Engineer: The target is a polymerase beta nucleotidyltransferase domain-containing protein, possibly just one domain of it: MASTPAAAPGRALSAPQARLVRQLLDSVLPGARAAIFGSRATGRARPFSDLDLLLIEPPRLTWAQRADLRDAFEASTLPFSVDVVELDGLAEGMHQRVLAEALRLP

The starting binder is a nanobody: QVQLQESGGGLVQAGGSLRLSCAASGTTFSFLIAGWYRQAPGKERELVAGILGSGGTSYADSVKSRFTISRDNAKNTVYLQMNSLKPEDTAVYYCAAVFDNPDIPNYWGQGTQVTVSS

Where does it sit?

Analyst: Numbering runs sequentially along each chain, without an antibody scheme. The binder's CDR1 and CDR2 loops cover a largely hydrophobic patch formed by target Ala35, Ile56, Leu87, Leu99 and Leu103. Its framework lies along the target from Gln96 to Leu105, and CDR3 reaches target Arg11 and Arg33. Every complex here is modelled, and every outcome is a prediction drawn from those models, with nothing measured.

Engineer: The starting sequence is our working design. How does a variant with F29S, N101T and P105E stack up against it?

Analyst: Roughly level in predicted binding. In CDR3, Pro105 rests against target Ala8 and Pro9, whereas Glu105 forms a salt bridge with target Arg11 and a hydrogen bond to the target's Ala12 backbone. Binder positions 29 and 101 make little or no contact. Hydrogen bonds lost elsewhere may offset the gain, and the substitutions are not kept.

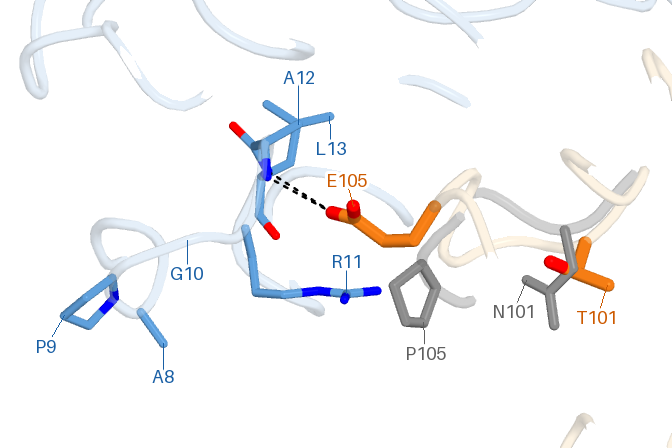
P105E and N101T near target Pro9, Arg11 and Ala12, with old side chains gray, new ones orange and target residues blue. These views use one predicted model apiece and draw its polar contacts as dashes; only those that persist from model to model count as bonds in the text.

Engineer: Is the F31E and A96L variant predicted to bind more strongly?

Analyst: No, far more weakly, with no reliable placement on the target. Originally, CDR1's Phe31 has a backbone hydrogen bond with target Arg33, and CDR3's Ala96 sits against target Leu103. Leucine may crowd that spot, but either substitution could be responsible.

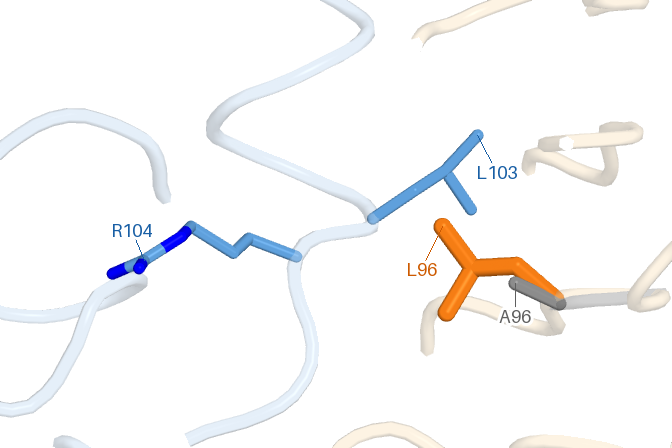
A96L laid onto the earlier pose, beside target Leu103 and Arg104.

Engineer: Should the combination of Y59Q, A96Y and D100W be avoided?

Analyst: Yes, predicted binding drops sharply, and the new contacts are uncertain. Tryptophan cannot keep binder Asp100's salt bridge with target Arg33, and CDR2's Tyr59 had a backbone hydrogen bond with target Gln96. Binder position 96 grows again, which fits crowding without proving it.

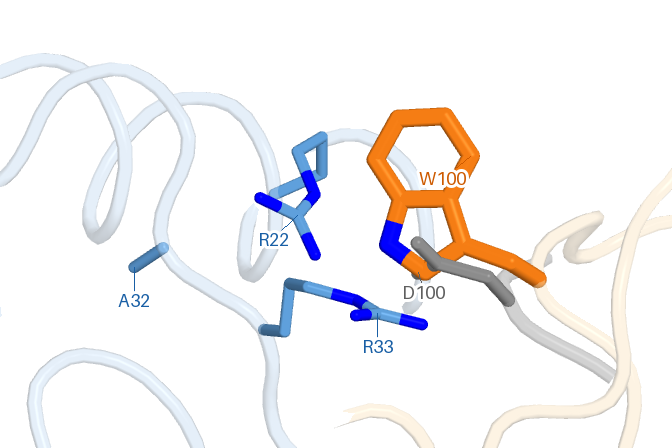
D100W laid onto the earlier pose, near target Arg22, Ala32 and Arg33.

Engineer: Do G35L, L52F and Y59L together make a weaker binder?

Analyst: Yes, a much weaker one in the prediction, with no settled pose. CDR1's Gly35 grazes target Leu103, and CDR2's Leu52 lies against target Ile56 and Leu87. There may be no room for a side chain at the glycine, though this round cannot separate the substitutions.

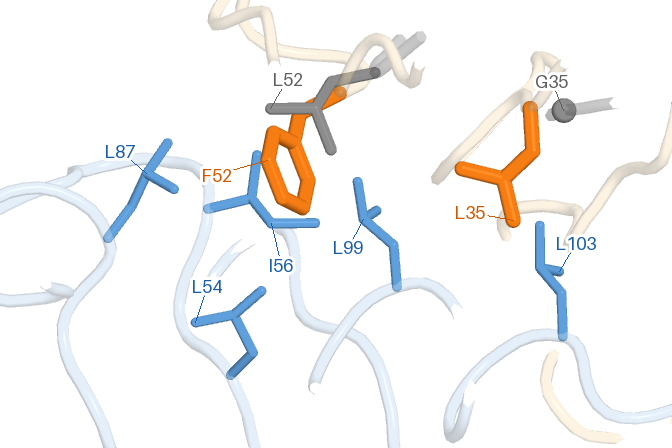
L52F and G35L among target Leu54, Ile56, Leu87, Leu99 and Leu103.

Engineer: How does P105E alone compare with the working design?

Analyst: Predicted binding is about level, so it is not kept. The binder sits differently, and in place of proline's packing against target Ala8 and Pro9, glutamate only brushes target Ala102. Its earlier salt bridge does not recur.

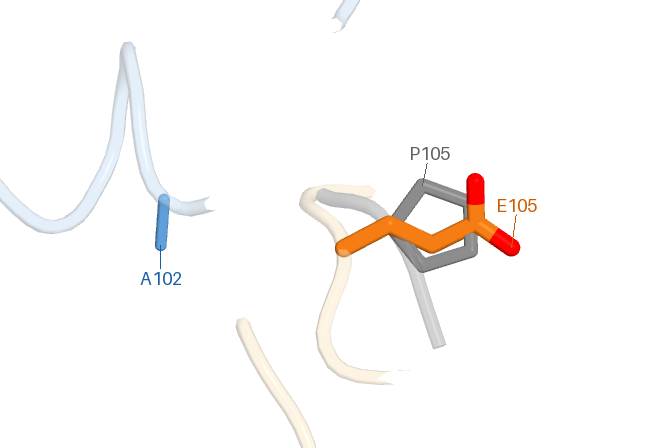
P105E near target Ala102, with the old binder laid onto the new pose.

Engineer: Are L32D, S58Q and P105L expected to strengthen binding?

Analyst: No, to weaken it greatly, and no dependable complex emerges. CDR1's Leu32 nestles against target Arg33, Ala35 and Ile56, where burying a charged aspartate is probably costly. The hydrogen bond from CDR2's Ser58 to target Gln96 and the packing of binder Pro105 are also at stake.

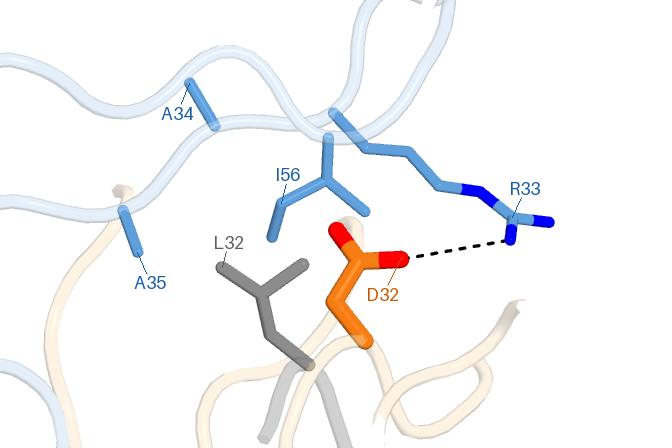
L32D beside target Arg33, Ala34, Ala35 and Ile56.

Engineer: Should D103R be avoided?

Analyst: Yes, predicted binding drops. CDR3's Asp103 has a backbone hydrogen bond with target Arg11. Arginine instead lies against target Ala15 and Ala18, close to target Arg19. Its length may suit the loop poorly, and the neighbouring positive charges probably repel.

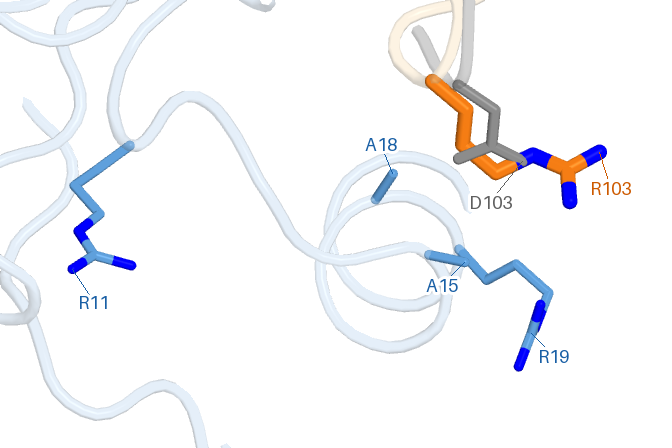
D103R with target Arg11, Ala15, Ala18 and Arg19.

Engineer: I wonder whether S58E with P102A weakens the binder.

Analyst: Yes, severely in the prediction, leaving no trustworthy pose. CDR3's Pro102 only skims target Ala18, while binder Ser58 hydrogen-bonds to target Gln96. A longer, charged glutamate may disrupt that bond, although removing proline could also loosen the loop.

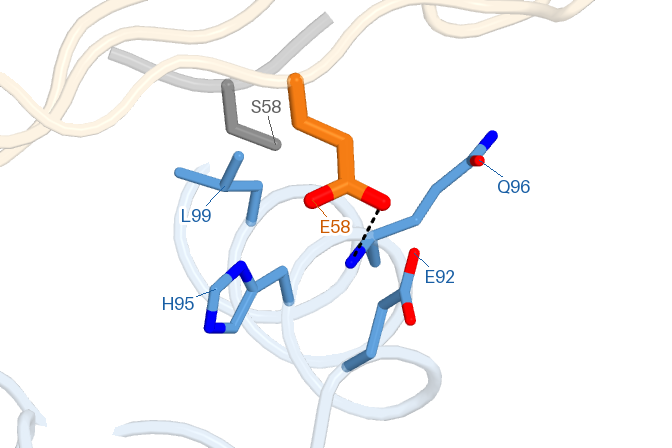
S58E near target Glu92, His95, Gln96 and Leu99.

Engineer: How do S54G, P102V and I104G together stack up?

Analyst: Ahead in predicted binding, and this becomes the working design. Where proline hardly made contact, binder Val102 fits against target Val21, Arg22 and Ile36, a mostly nonpolar spot suited to valine. The glycines touch the target only lightly, but their flexibility may permit the accompanying shift in pose, so the credit belongs to the set.

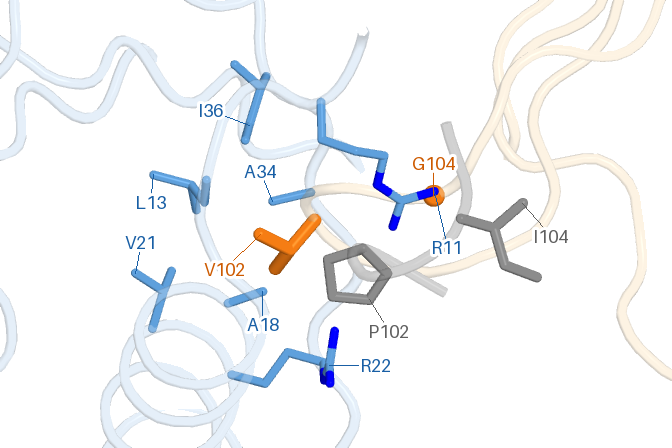
P102V and I104G with target Leu13, Val21, Arg22 and Ile36.

Engineer: Is a variant with F99L, V102S and G104I predicted to bind more strongly?

Analyst: No, far more weakly. In CDR3, Leu99 loses the backbone hydrogen bond Phe99 had with target Arg33, and Ser102 keeps target Arg22 but gives up target Val21 and Ile36. The restored binder Ile104 meets target Ala35 and Ile36, apparently without making up the loss.

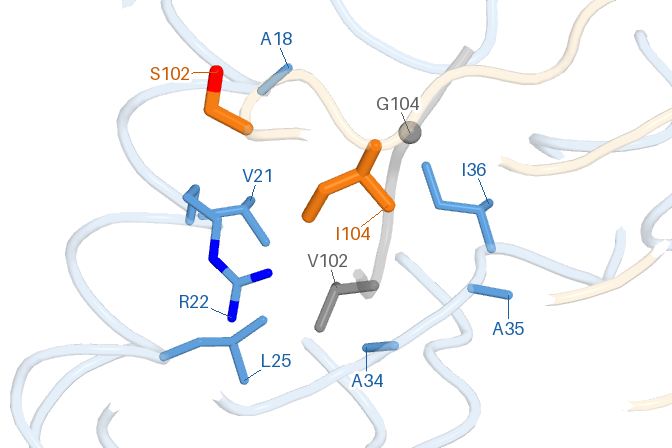
V102S and G104I near target Val21, Arg22, Ala35 and Ile36, with the old binder laid onto the new pose.

Engineer: Is D103S one to avoid?

Analyst: Not necessarily; it is predicted to be neutral. Binder Asp103 now forms salt bridges with target Arg11 and Arg104 and hydrogen-bonds to the target's Leu13 backbone, whereas serine makes no lasting contact. New contacts from binder Leu32 and Asn101 along target Ala34 to Ile36 may compensate. Aspartate stays, but looks replaceable.

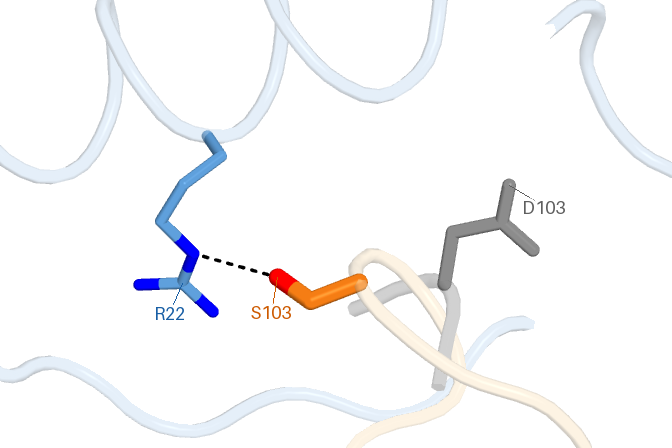
D103S near target Arg22, with the old binder laid onto the new pose.

Engineer: Does L52F by itself make a weaker binder?

Analyst: It is predicted to be stronger, in fact, and is carried forward. Binder Leu52 touches target Leu87 and Leu99; phenylalanine keeps both and adds target Leu54 and His95, probably filling the hydrophobic patch better. That casts suspicion on G35L or Y59L in the earlier combination, although the surrounding design has changed since.

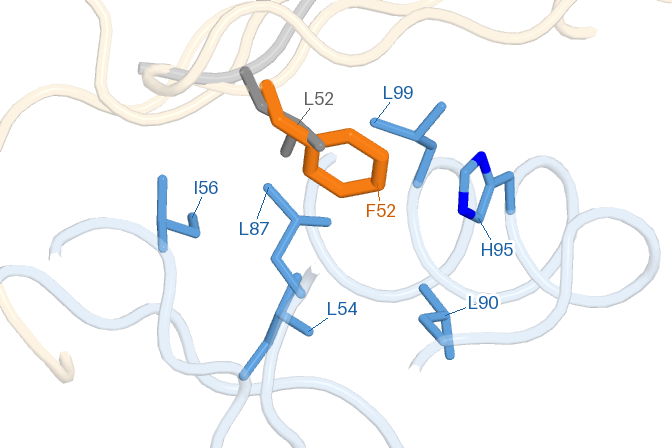
L52F among target Leu54, Ile56, Leu87, His95 and Leu99.

Engineer: Where does F31L with G56L stand against the working design?

Analyst: Ahead of it in the prediction, so both are kept. CDR2's Gly56 has no stable contact, while Leu56 reaches target Leu87, extending the hydrophobic cover. Binder Leu31 has a backbone hydrogen bond with target Arg33, which Phe31 by now only grazes. Framework Tyr37 and Arg45 also gain target Pro106. Neither substitution can take the credit alone.

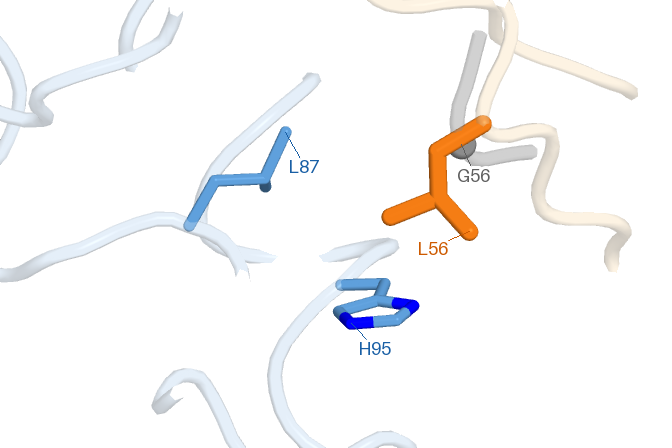
G56L beside target Leu87 and His95.

Engineer: Are G53D and D103Y predicted to improve binding?

Analyst: No, the variant appears weaker. CDR2's Asp53 gains a salt bridge with target Arg33, where glycine made little contact. Binder Tyr103, however, lies against target Arg22, Ala34 and Ile36, abandoning aspartate's hydrogen bonds to target Arg11, Ala12 and Leu13 and its salt bridge with target Arg104. The ring may be too bulky for the original spot.

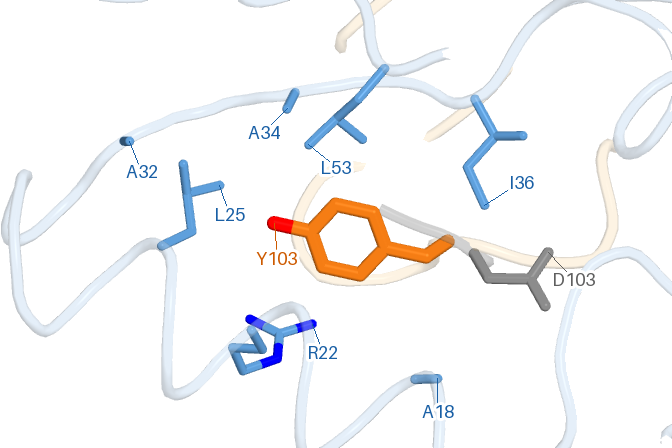
D103Y with target Arg22, Ala34 and Ile36.

Engineer: Should G50N with V98I be avoided?

Analyst: Yes, predicted binding falls steeply, and the binder cannot be placed reliably. CDR2's Gly50 lies just within reach of target Gln96 and Leu99, and CDR3's Val98 presses on target Leu103. Both substitutions add volume, so either might overfill a close fit.

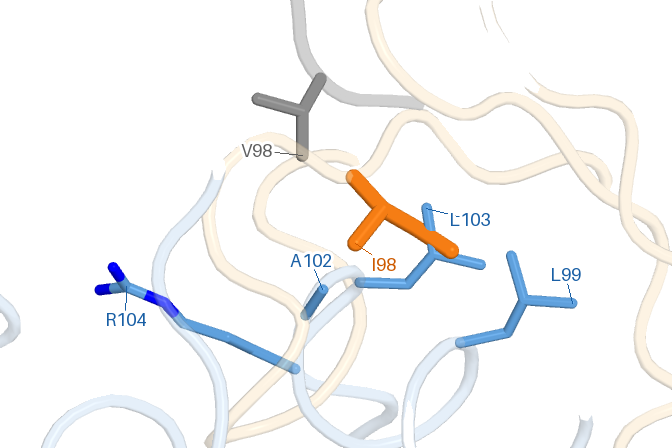
V98I laid onto the earlier pose, near target Leu99, Ala102 and Leu103.

Engineer: Can you tell me whether G54A with S58R makes it weaker?

Analyst: Yes, much weaker by prediction. Binder Ala54 turns a glancing contact with target Glu57 into packing and a backbone hydrogen bond. Binder Arg58 still touches target His95 but loses serine's hydrogen bonds to target Gln96. The pose shifts, and binder Ile33 leaves target Ala102 and Leu103. Every longer residue tried at binder position 58 accompanies a large predicted loss, though never as a lone substitution.

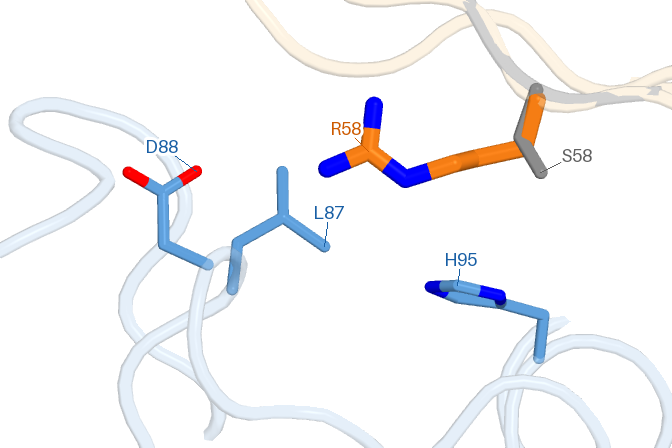
S58R near target Leu87, Asp88 and His95, with the old binder laid onto the new pose.

Engineer: How does D103K stack up?

Analyst: Behind the working design in predicted binding. Lysine rests against target Gly10 and Ala18, giving up aspartate's bonds to the target's Arg11 to Leu13 stretch and Arg104. Since serine is tolerated, lost bonds alone are an unlikely explanation; length and positive charge in an arginine-rich area probably matter.

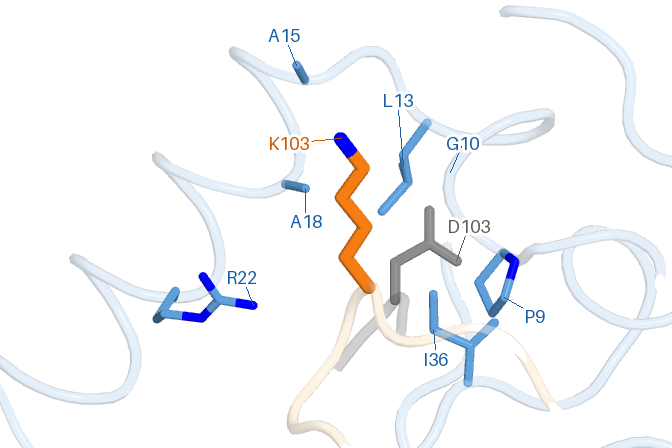
D103K with target Gly10, Leu13, Ala18 and Arg22.

Engineer: Which design is best overall?

Analyst: The one carrying F31L, L52F, S54G, G56L, P102V and I104G, which has a confidently modelled interface and is predicted to bind far better than the start: QVQLQESGGGLVQAGGSLRLSCAASGTTFSLLIAGWYRQAPGKERELVAGIFGGGLTSYADSVKSRFTISRDNAKNTVYLQMNSLKPEDTAVYYCAAVFDNVDGPNYWGQGTQVTVSS

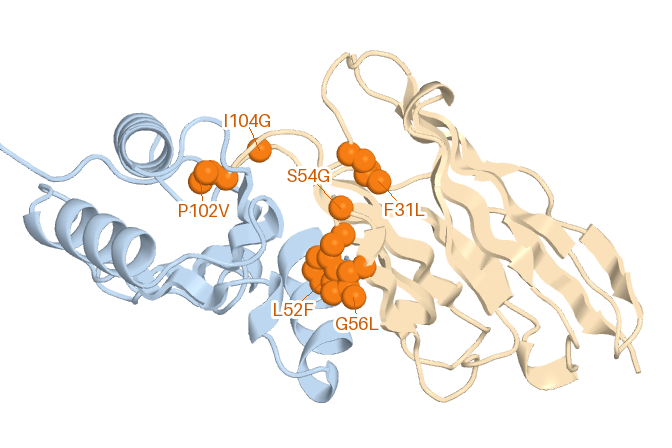
The whole final complex, with the target pale blue, the binder pale orange and side chains that differ from the start as orange spheres.

Engineer: What does this target want from a binder?

Analyst: The predictions favor hydrophobic side chains over its nonpolar patches. The clearest case is an aromatic ring at binder position 52, against target Leu54, Leu87 and Leu99. Binder Leu32, Leu56 and Val102 fit the same pattern, with glycines at 54 and 104, though that evidence comes from combined substitutions. Hydrogen bonds border this packing: a small, polar Ser58 on the binder meets target Gln96, CDR1 and CDR3 engage the strand around target Arg33, and framework Arg45 and Trp108 hold the backbone of the target's tail.

At binder position 103, the predictions favor a short side chain, aspartate or serine, over arginine, lysine and probably tyrosine. More tentatively, they argue against a charge at binder position 32, longer residues at 58, and added bulk at 35, 50, 96 and 98, where small residues sit close to the target helix carrying Leu99 and Leu103.